Client: The target is a Mu transposase domain-containing protein from Pseudomonas.

Target sequence: MTQTYPKSRTSRFLELDYPALKPLPEQRYSYSQWVYQVRVGSDYHVGFEEHSYSVPYHFANLLVDLRVRDDWLEILHQRRVIGSHKLNRQRGSSTLREHLAPNHSHFQDSQPEALMVWAETIGLETLRFVKDNLNLRKDFATGLKAVIGLKRDVRNGAISPSRLESACGYANSLKVLSSERLRSILRNESDLRPSYQRSAPLVEHANIRGAEYYASQGDEPL

Starting minibinder: MPPPPLSREEFMNVLSTLYYGPHKDSPTVQEMKEKYADQMPEIYEILLDLYDGDEEYLKEALQ

In silico complex, binder last:
Amino acid sequence: MTQTYPKSRTSRFLELDYPALKPLPEQRYSYSQWVYQVRVGSDYHVGFEEHSYSVPYHFANLLVDLRVRDDWLEILHQRRVIGSHKLNRQRGSSTLREHLAPNHSHFQDSQPEALMVWAETIGLETLRFVKDNLNLRKDFATGLKAVIGLKRDVRNGAISPSRLESACGYANSLKVLSSERLRSILRNESDLRPSYQRSAPLVEHANIRGAEYYASQGDEPL
Amino acid sequence: MPPPPLSREEFMNVLSTLYYGPHKDSPTVQEMKEKYADQMPEIYEILLDLYDGDEEYLKEALQ
């Protein structure tokens, strides 16, 4: 015995959905709450009850409908579900990665913590250079820009990881934070020509600390 | 008079908001550009790098 639903006929009757009206239930069915004609922000998010939810970025500035049922929010455009989110009643936003424009993935990898993880994969001298640029510069934006640029140039093959590690070691030994100085080291290969190790005869004899005896010798400075 | 630099947390929050786009409870792009006008040159350069040099996309996003 087969039960056929009458809905096989596509109804041409437009029946207004009155969310406040509840039919007398003969069978269990789920209730839906609708919000119609919601404009998607230029940020490709829609708001519902103090929380923002992403939609695919193509739908920015378009009108969508929201359907809330169970603990889910569904976002519809022209009767098609274009996004689904679990309801969140806290202030903030829910952003699905697949909704982002194709070139937006770099932001997560450009957080200071992620940059330091990346730098450690290059080497400990690179990690130190990156940490100092992110933590010790007076202007955080300058440091962040410098590190993001280095990561881009390694990703693009303009700087090899081993060259970066070596150049950062040299820059660190000179206490240099400047990205321009680091790039000069890379260009000139200054790190590949070991600086003179002034023979540590002063170091071997400098268990005496007197601010480097030769600096106070009083020899003619010219 | 030179403006004070933003803190790390403030700068990353501004950058995040402009990168992903403001939400309904945040300032608009224009309000952000006005409030942080002194930092916008640096923010623009960072965002451009994050968009792989796509200036046309960045200009549209920051209208």

Consultant: All structures and binding effects here are computed, with no experimental measurements behind them.

Client: The first step puts leucine in place of the binder's Tyr19 and glutamate in place of Tyr57. Tyr19 touches target Phe107 and hydrogen-bonds to the backbone of Asn103 and His104, while Tyr57 touches target Ala101. Is this variant expected to keep, gain or lose binding?

Consultant: Likely to lose binding. The binder shifts, Leu19 retains only target Phe107, and Glu57 grazes target His106. Leucine lacks tyrosine's hydrogen-bonding hydroxyl, though either change could be responsible.

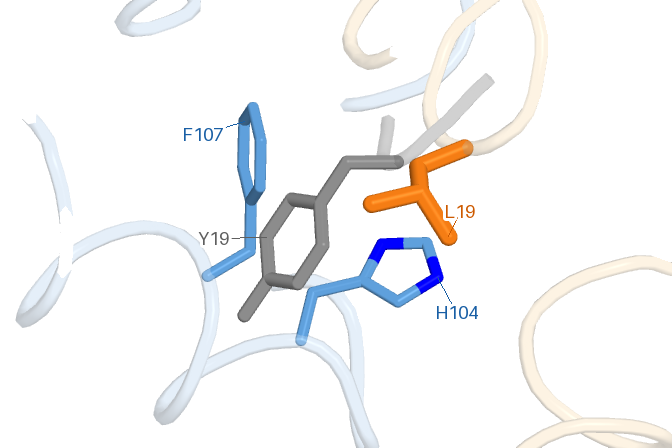
Leucine in place of Tyr19 near target His104 and Phe107, old binder overlaid on the new pose, with the old side chain gray, the new orange and target residues blue. Throughout, dashed lines are the polar contacts of just the one model drawn; the text goes by what most predictions agree on, which may be fewer bonds.

Client: Would leucine in place of the binder's Asp52, which forms a salt bridge with target Arg155, be a step backward?

Consultant: No, a predicted step forward, making this the current lead. Leu52 lies against target His104, and the binder shifts so that its Tyr20 reaches target Pro56, Phe59 and Ile82. Shedding the salt bridge may free it to settle more favorably.

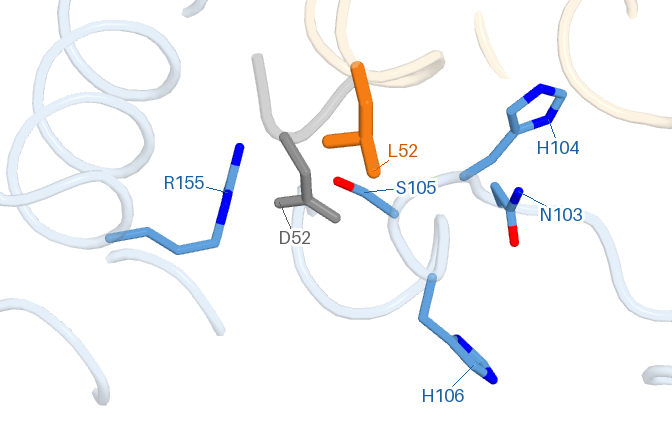
Leucine in place of Asp52, with target His104 and Arg155.

Client: Tell me whether serine in place of Phe11, with tryptophan in place of Met12, affects binding. Phe11 rests against target Phe140, Ala141 and Leu144, and Met12 against Phe107, Gln111, Pro112 and Phe140.

Consultant: It seems to: predicted binding weakens sharply, and the binder cannot be placed reliably. Serine may leave this hydrophobic patch uncovered, or tryptophan may crowd it.

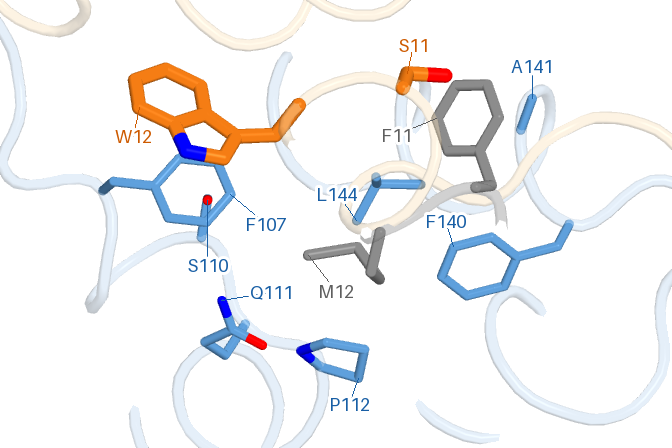
Serine and tryptophan in place of Phe11 and Met12, overlaid on the earlier pose near target Phe107 and Phe140.

Client: Verdict on valine in place of Tyr19 and glutamine in place of Tyr51? Tyr19 now touches target Phe107 and bonds to the Ser105 backbone, while Tyr51 touches target His104.

Consultant: Predicted to be detrimental. Val19 keeps target Phe107 and bonds through its backbone to His104, but Gln51 only brushes target Asn103 and His106. Two smaller side chains probably cover this surface less well.

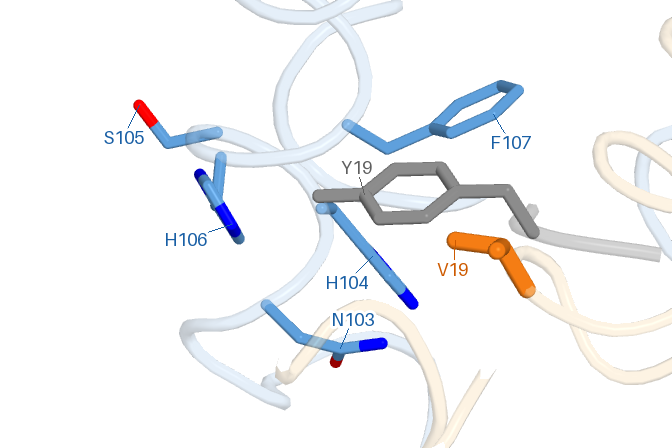
Valine in place of Tyr19, with target His104, Ser105 and Phe107.

Client: Next come glutamate in place of Tyr20 and phenylalanine in place of Leu50. Tyr20 contacts target Pro56, His58, Phe59, Ile82, Phe107 and Gln108; Leu50 contacts target Ser105, Phe107, Ser110 and Ile148. Should binding hold, rise or fall?

Consultant: Likely to fall a long way. Phe50 keeps the packing but loses a backbone bond to target Ser105, and Glu20 hardly reaches the target. A charge replacing a ring among largely hydrophobic neighbors is my main suspect.

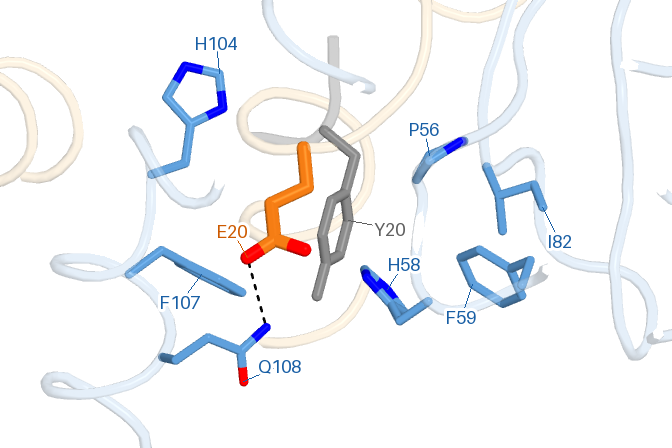
Glutamate in place of Tyr20, with target Pro56, Phe59, Ile82 and Phe107.

Client: Would glutamate in place of Pro5 and histidine in place of Phe11 be a step backward? Pro5 touches target Asp139, and Phe11 covers target Phe140, Ala141 and Leu144.

Consultant: Yes, predicted binding worsens greatly, with no dependable pose. Glutamate could repel target Asp139, and histidine, like serine, may be too polar at position 11.

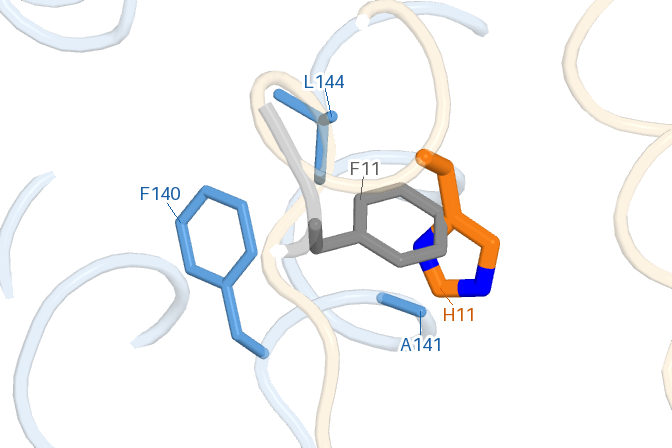
Histidine in place of Phe11, overlaid on the earlier pose beside target Phe140, Ala141 and Leu144.

Client: Tell me whether proline in place of Arg8 and asparagine in place of Tyr51 affect binding. Arg8 touches target Pro112 and Phe140 and pairs with Glu113; Tyr51 leans on target His104.

Consultant: They seem to: computed binding weakens substantially. Pro8 keeps only target Phe140, and Asn51 scarcely meets target His104. Proline removes the charge and may distort the first helix, though losing the tyrosine could also matter.

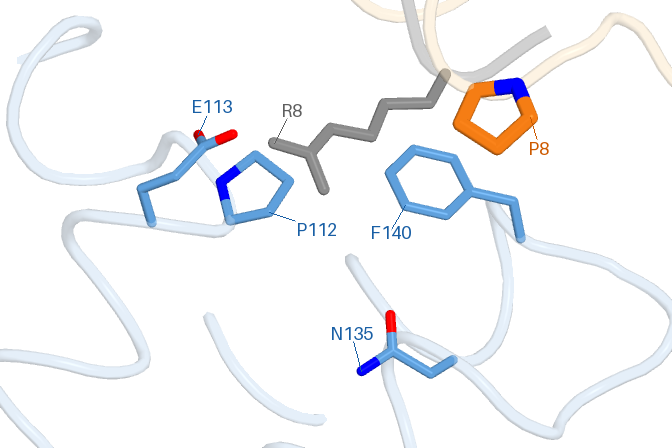
Proline in place of Arg8, with target Pro112, Glu113 and Phe140.

Client: Verdict on histidine in place of Tyr19, which meets target Ser105 and Phe107, and phenylalanine in place of Leu52, which meets target His104?

Consultant: Detrimental, by prediction. His19 touches target Asn103 and Phe107 and hydrogen-bonds to His104, while Phe52 moves to target His106. These look reasonable, but the binder's Met12, Glu45 and Leu50 lose contacts, perhaps outweighing them.

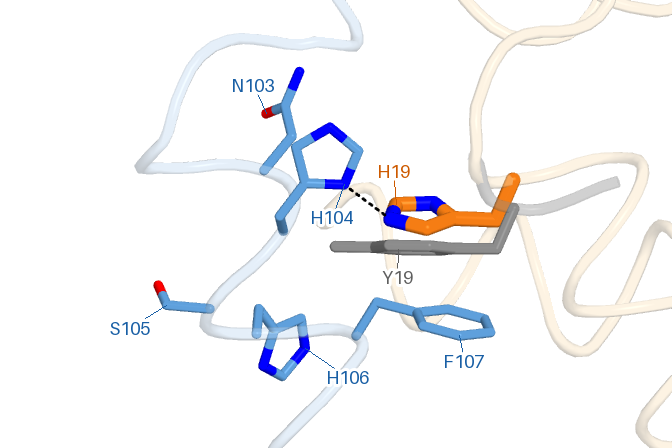
Histidine in place of Tyr19, with target Asn103, His104 and Phe107.

Client: In the current lead, Tyr57 of the third helix lies against target Glu98 and His104. With glutamine in its place, is binding expected to hold, rise or fall?

Consultant: Likely to fall. Gln57 finds no lasting contact, the pose changes, and the binder's Tyr19 loses its bond to target Ser105. This lone change suggests the ring helps seat the binder.

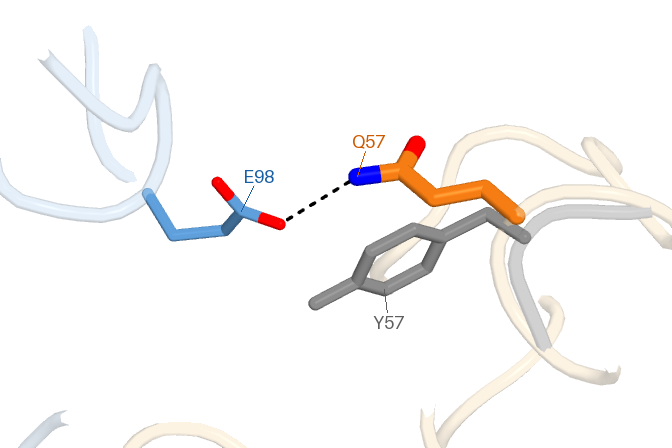
Glutamine in place of Tyr57 near target Glu98, with the old binder overlaid on the new pose.

Client: Would tryptophan in place of Tyr20 and tyrosine in place of Ser26 be a step backward? Tyr20 packs around target Pro56 and Phe107 and bonds to Gln108; Ser26 touches target Trp72.

Consultant: Yes, modelled binding worsens. The binder moves, Trp20 meets only target His104 and Phe107, and Tyr26 makes no stable contact. Either larger ring may fit poorly.

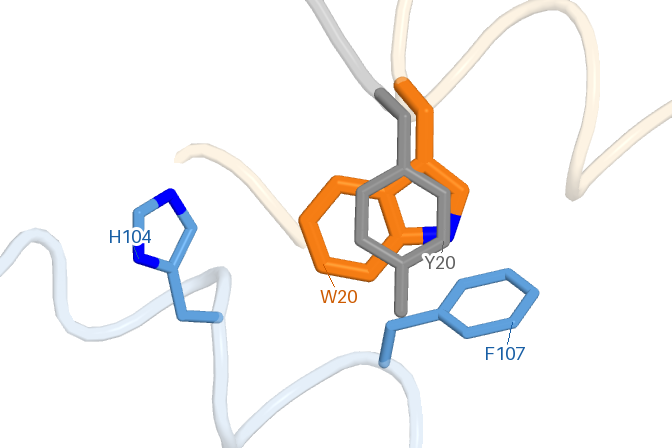
Tryptophan in place of Tyr20 near target His104 and Phe107, with the old binder overlaid on the new pose.

Client: Tell me whether methionine in place of Glu42 affects binding. Glu42 touches target Ala141 and bonds to Thr142, but sits near the similarly charged Asp139.

Consultant: It doesn't appear to in the predictions, so the current lead stays. Met42 lies against target Ala141, Thr142 and Lys145. Relief from repulsion may be offset by the lost hydrogen bond and lost contacts elsewhere.

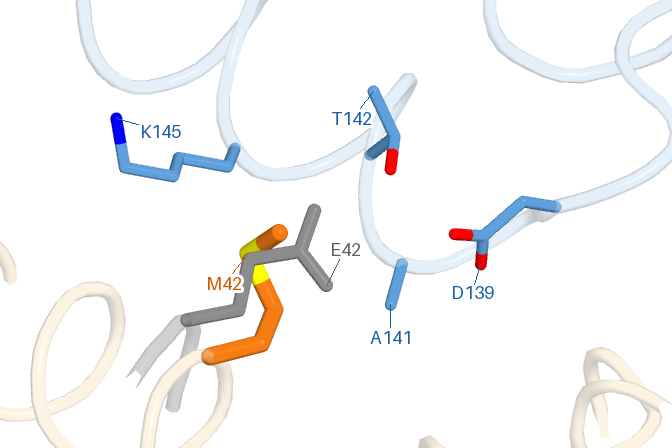
Methionine in place of Glu42, with target Asp139, Ala141, Thr142 and Lys145.

Client: Verdict on lysine in place of Arg8 and asparagine in place of Gly21? Arg8 meets target Pro112, Glu113 and Phe140, while Gly21 skims target Ile82, Gly83 and Ser84.

Consultant: Predicted to be beneficial, and both changes enter the current lead. Lys8 keeps the packing without the salt bridge. Asn21 touches target Gly83 and hydrogen-bonds to Ser84, including its backbone. An amide suits that strand and plausibly explains the gain, though neither change appears alone.

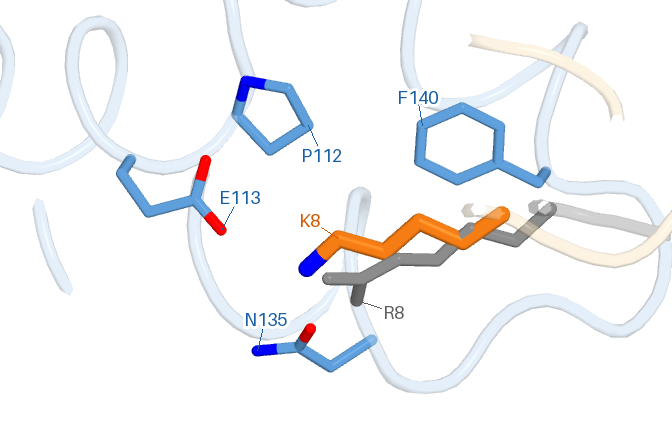
Lysine in place of Arg8, with target Pro112, Glu113, Asn135 and Phe140.

Client: Now take arginine in place of Asn21, that partner of target Ser84, and glutamate in place of Asp25, which grazes target Trp72. Should the variant keep, gain or lose binding?

Consultant: Likely to lose a great deal. Arg21 lies along target Val81, Gly83 and Ser84 without the hydrogen bonds, while Glu25 still just grazes target Trp72. The binder's Tyr19 and Tyr20 also lose bonds, so the short amide may hold this region in position.

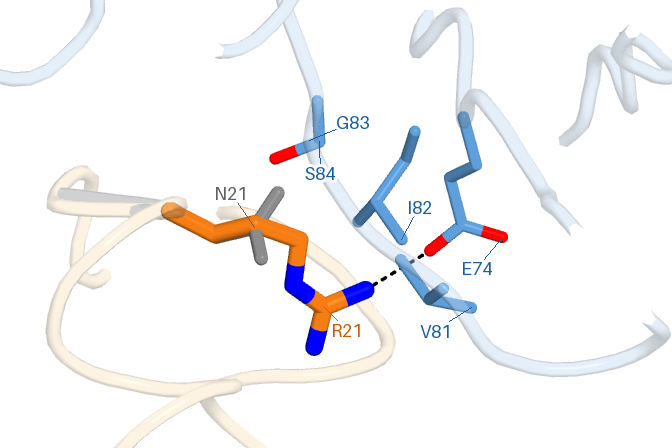
Arginine in place of Asn21, with target Val81, Gly83 and Ser84.

Client: Would isoleucine in place of Glu42 and glycine in place of Leu52 be a step backward? Glu42 touches target Ala141 near Asp139, and Leu52 now only skirts target His106 and Arg155.

Consultant: No, a computed step forward, and the current lead takes both. Ile42 meets target Ala141, Thr142 and Lys145, while Gly52 has no persistent contact. Methionine made the same contacts without a gain, so removing the charge seems insufficient. Isoleucine's shape or glycine's flexibility may help.

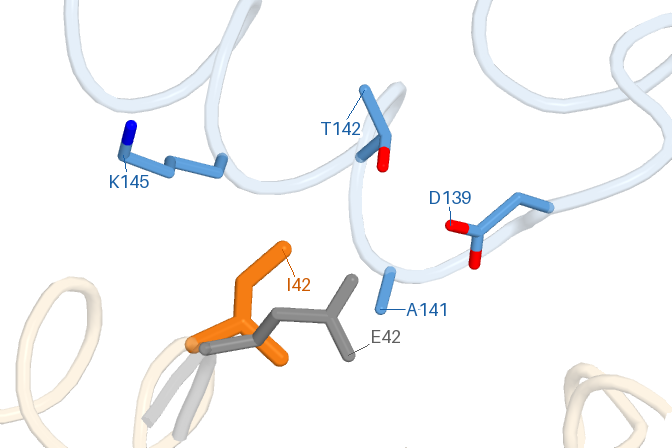
Isoleucine in place of Glu42, with target Asp139, Ala141, Thr142 and Lys145.

Client: Tell me whether glutamate in place of Pro4 and isoleucine in place of Asn13 affect binding. Pro4 has no regular target partner, and Asn13 touches target Arg80.

Consultant: They seem to: predicted binding improves, and both join the current lead. Glu4 also lacks a partner, Ile13 stays on target Arg80, and the binder's Tyr20 bonds to target Gln108 again. Isoleucine may suit arginine's hydrocarbon stem, but the contacts leave the cause uncertain.

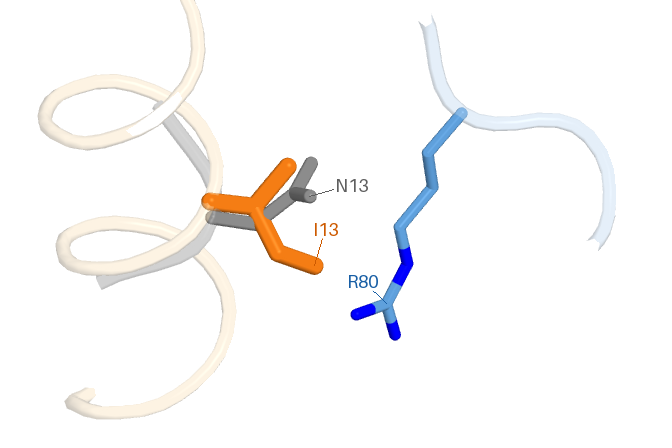
Isoleucine in place of Asn13, with target Arg80.

Client: Verdict on leucine in place of Glu45, in the second helix, which lies against target Lys145 and forms a salt bridge with it?

Consultant: Strongly detrimental, as predicted binding goes. Leu45 still touches target Lys145 but cannot pair with its charge, and the binder's His23, Asp49 and Leu50 lose contacts. The salt bridge probably anchors this helix.

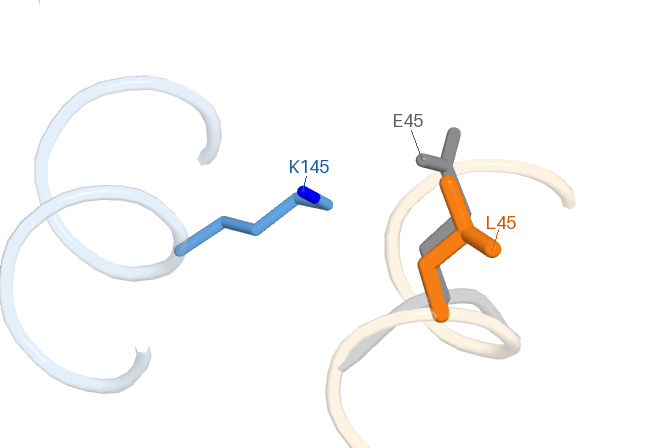
Leucine in place of Glu45, with target Lys145.

Client: Which design is best overall?

Consultant: The current lead, carrying Glu4, Lys8, Ile13, Asn21, Ile42 and Gly52. It is predicted to bind far better than the starting design, with a confidently modelled interface.

Its sequence: MPPEPLSKEEFMIVLSTLYYNPHKDSPTVQEMKEKYADQMPIIYEILLDLYGGDEEYLKEALQ

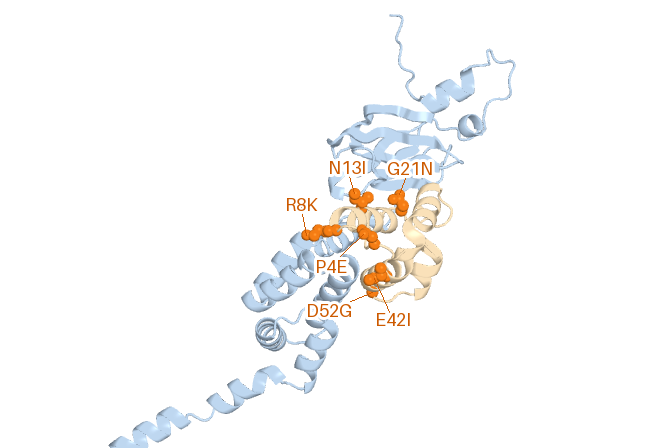
The final complex, with the target pale blue, the binder pale orange and side chains differing from the start as orange spheres.

Client: What does this target want from a binder?

Consultant: The predictions favor hydrophobic side chains at binder positions 11, 12, 15, 46 and 50, covering target Phe107, Phe140 and Leu144. They favor tyrosines at 19, 20 and 57, which combine packing with hydrogen bonds between target Glu98 and Gln108. Around that core, they favor asparagine at 21 for target Ser84, glutamate at 45 for target Lys145, and a long basic residue at 8. Isoleucine suits 13 and 42, and leucine or glycine suits 52.

Designs fare worse in the predictions with polar residues at 11, proline at 8, arginine at 21, or replacements for those tyrosines or Tyr51. Most of that evidence comes from paired changes, so the clearest warnings are against giving up the ring at 57 or the negative charge at 45.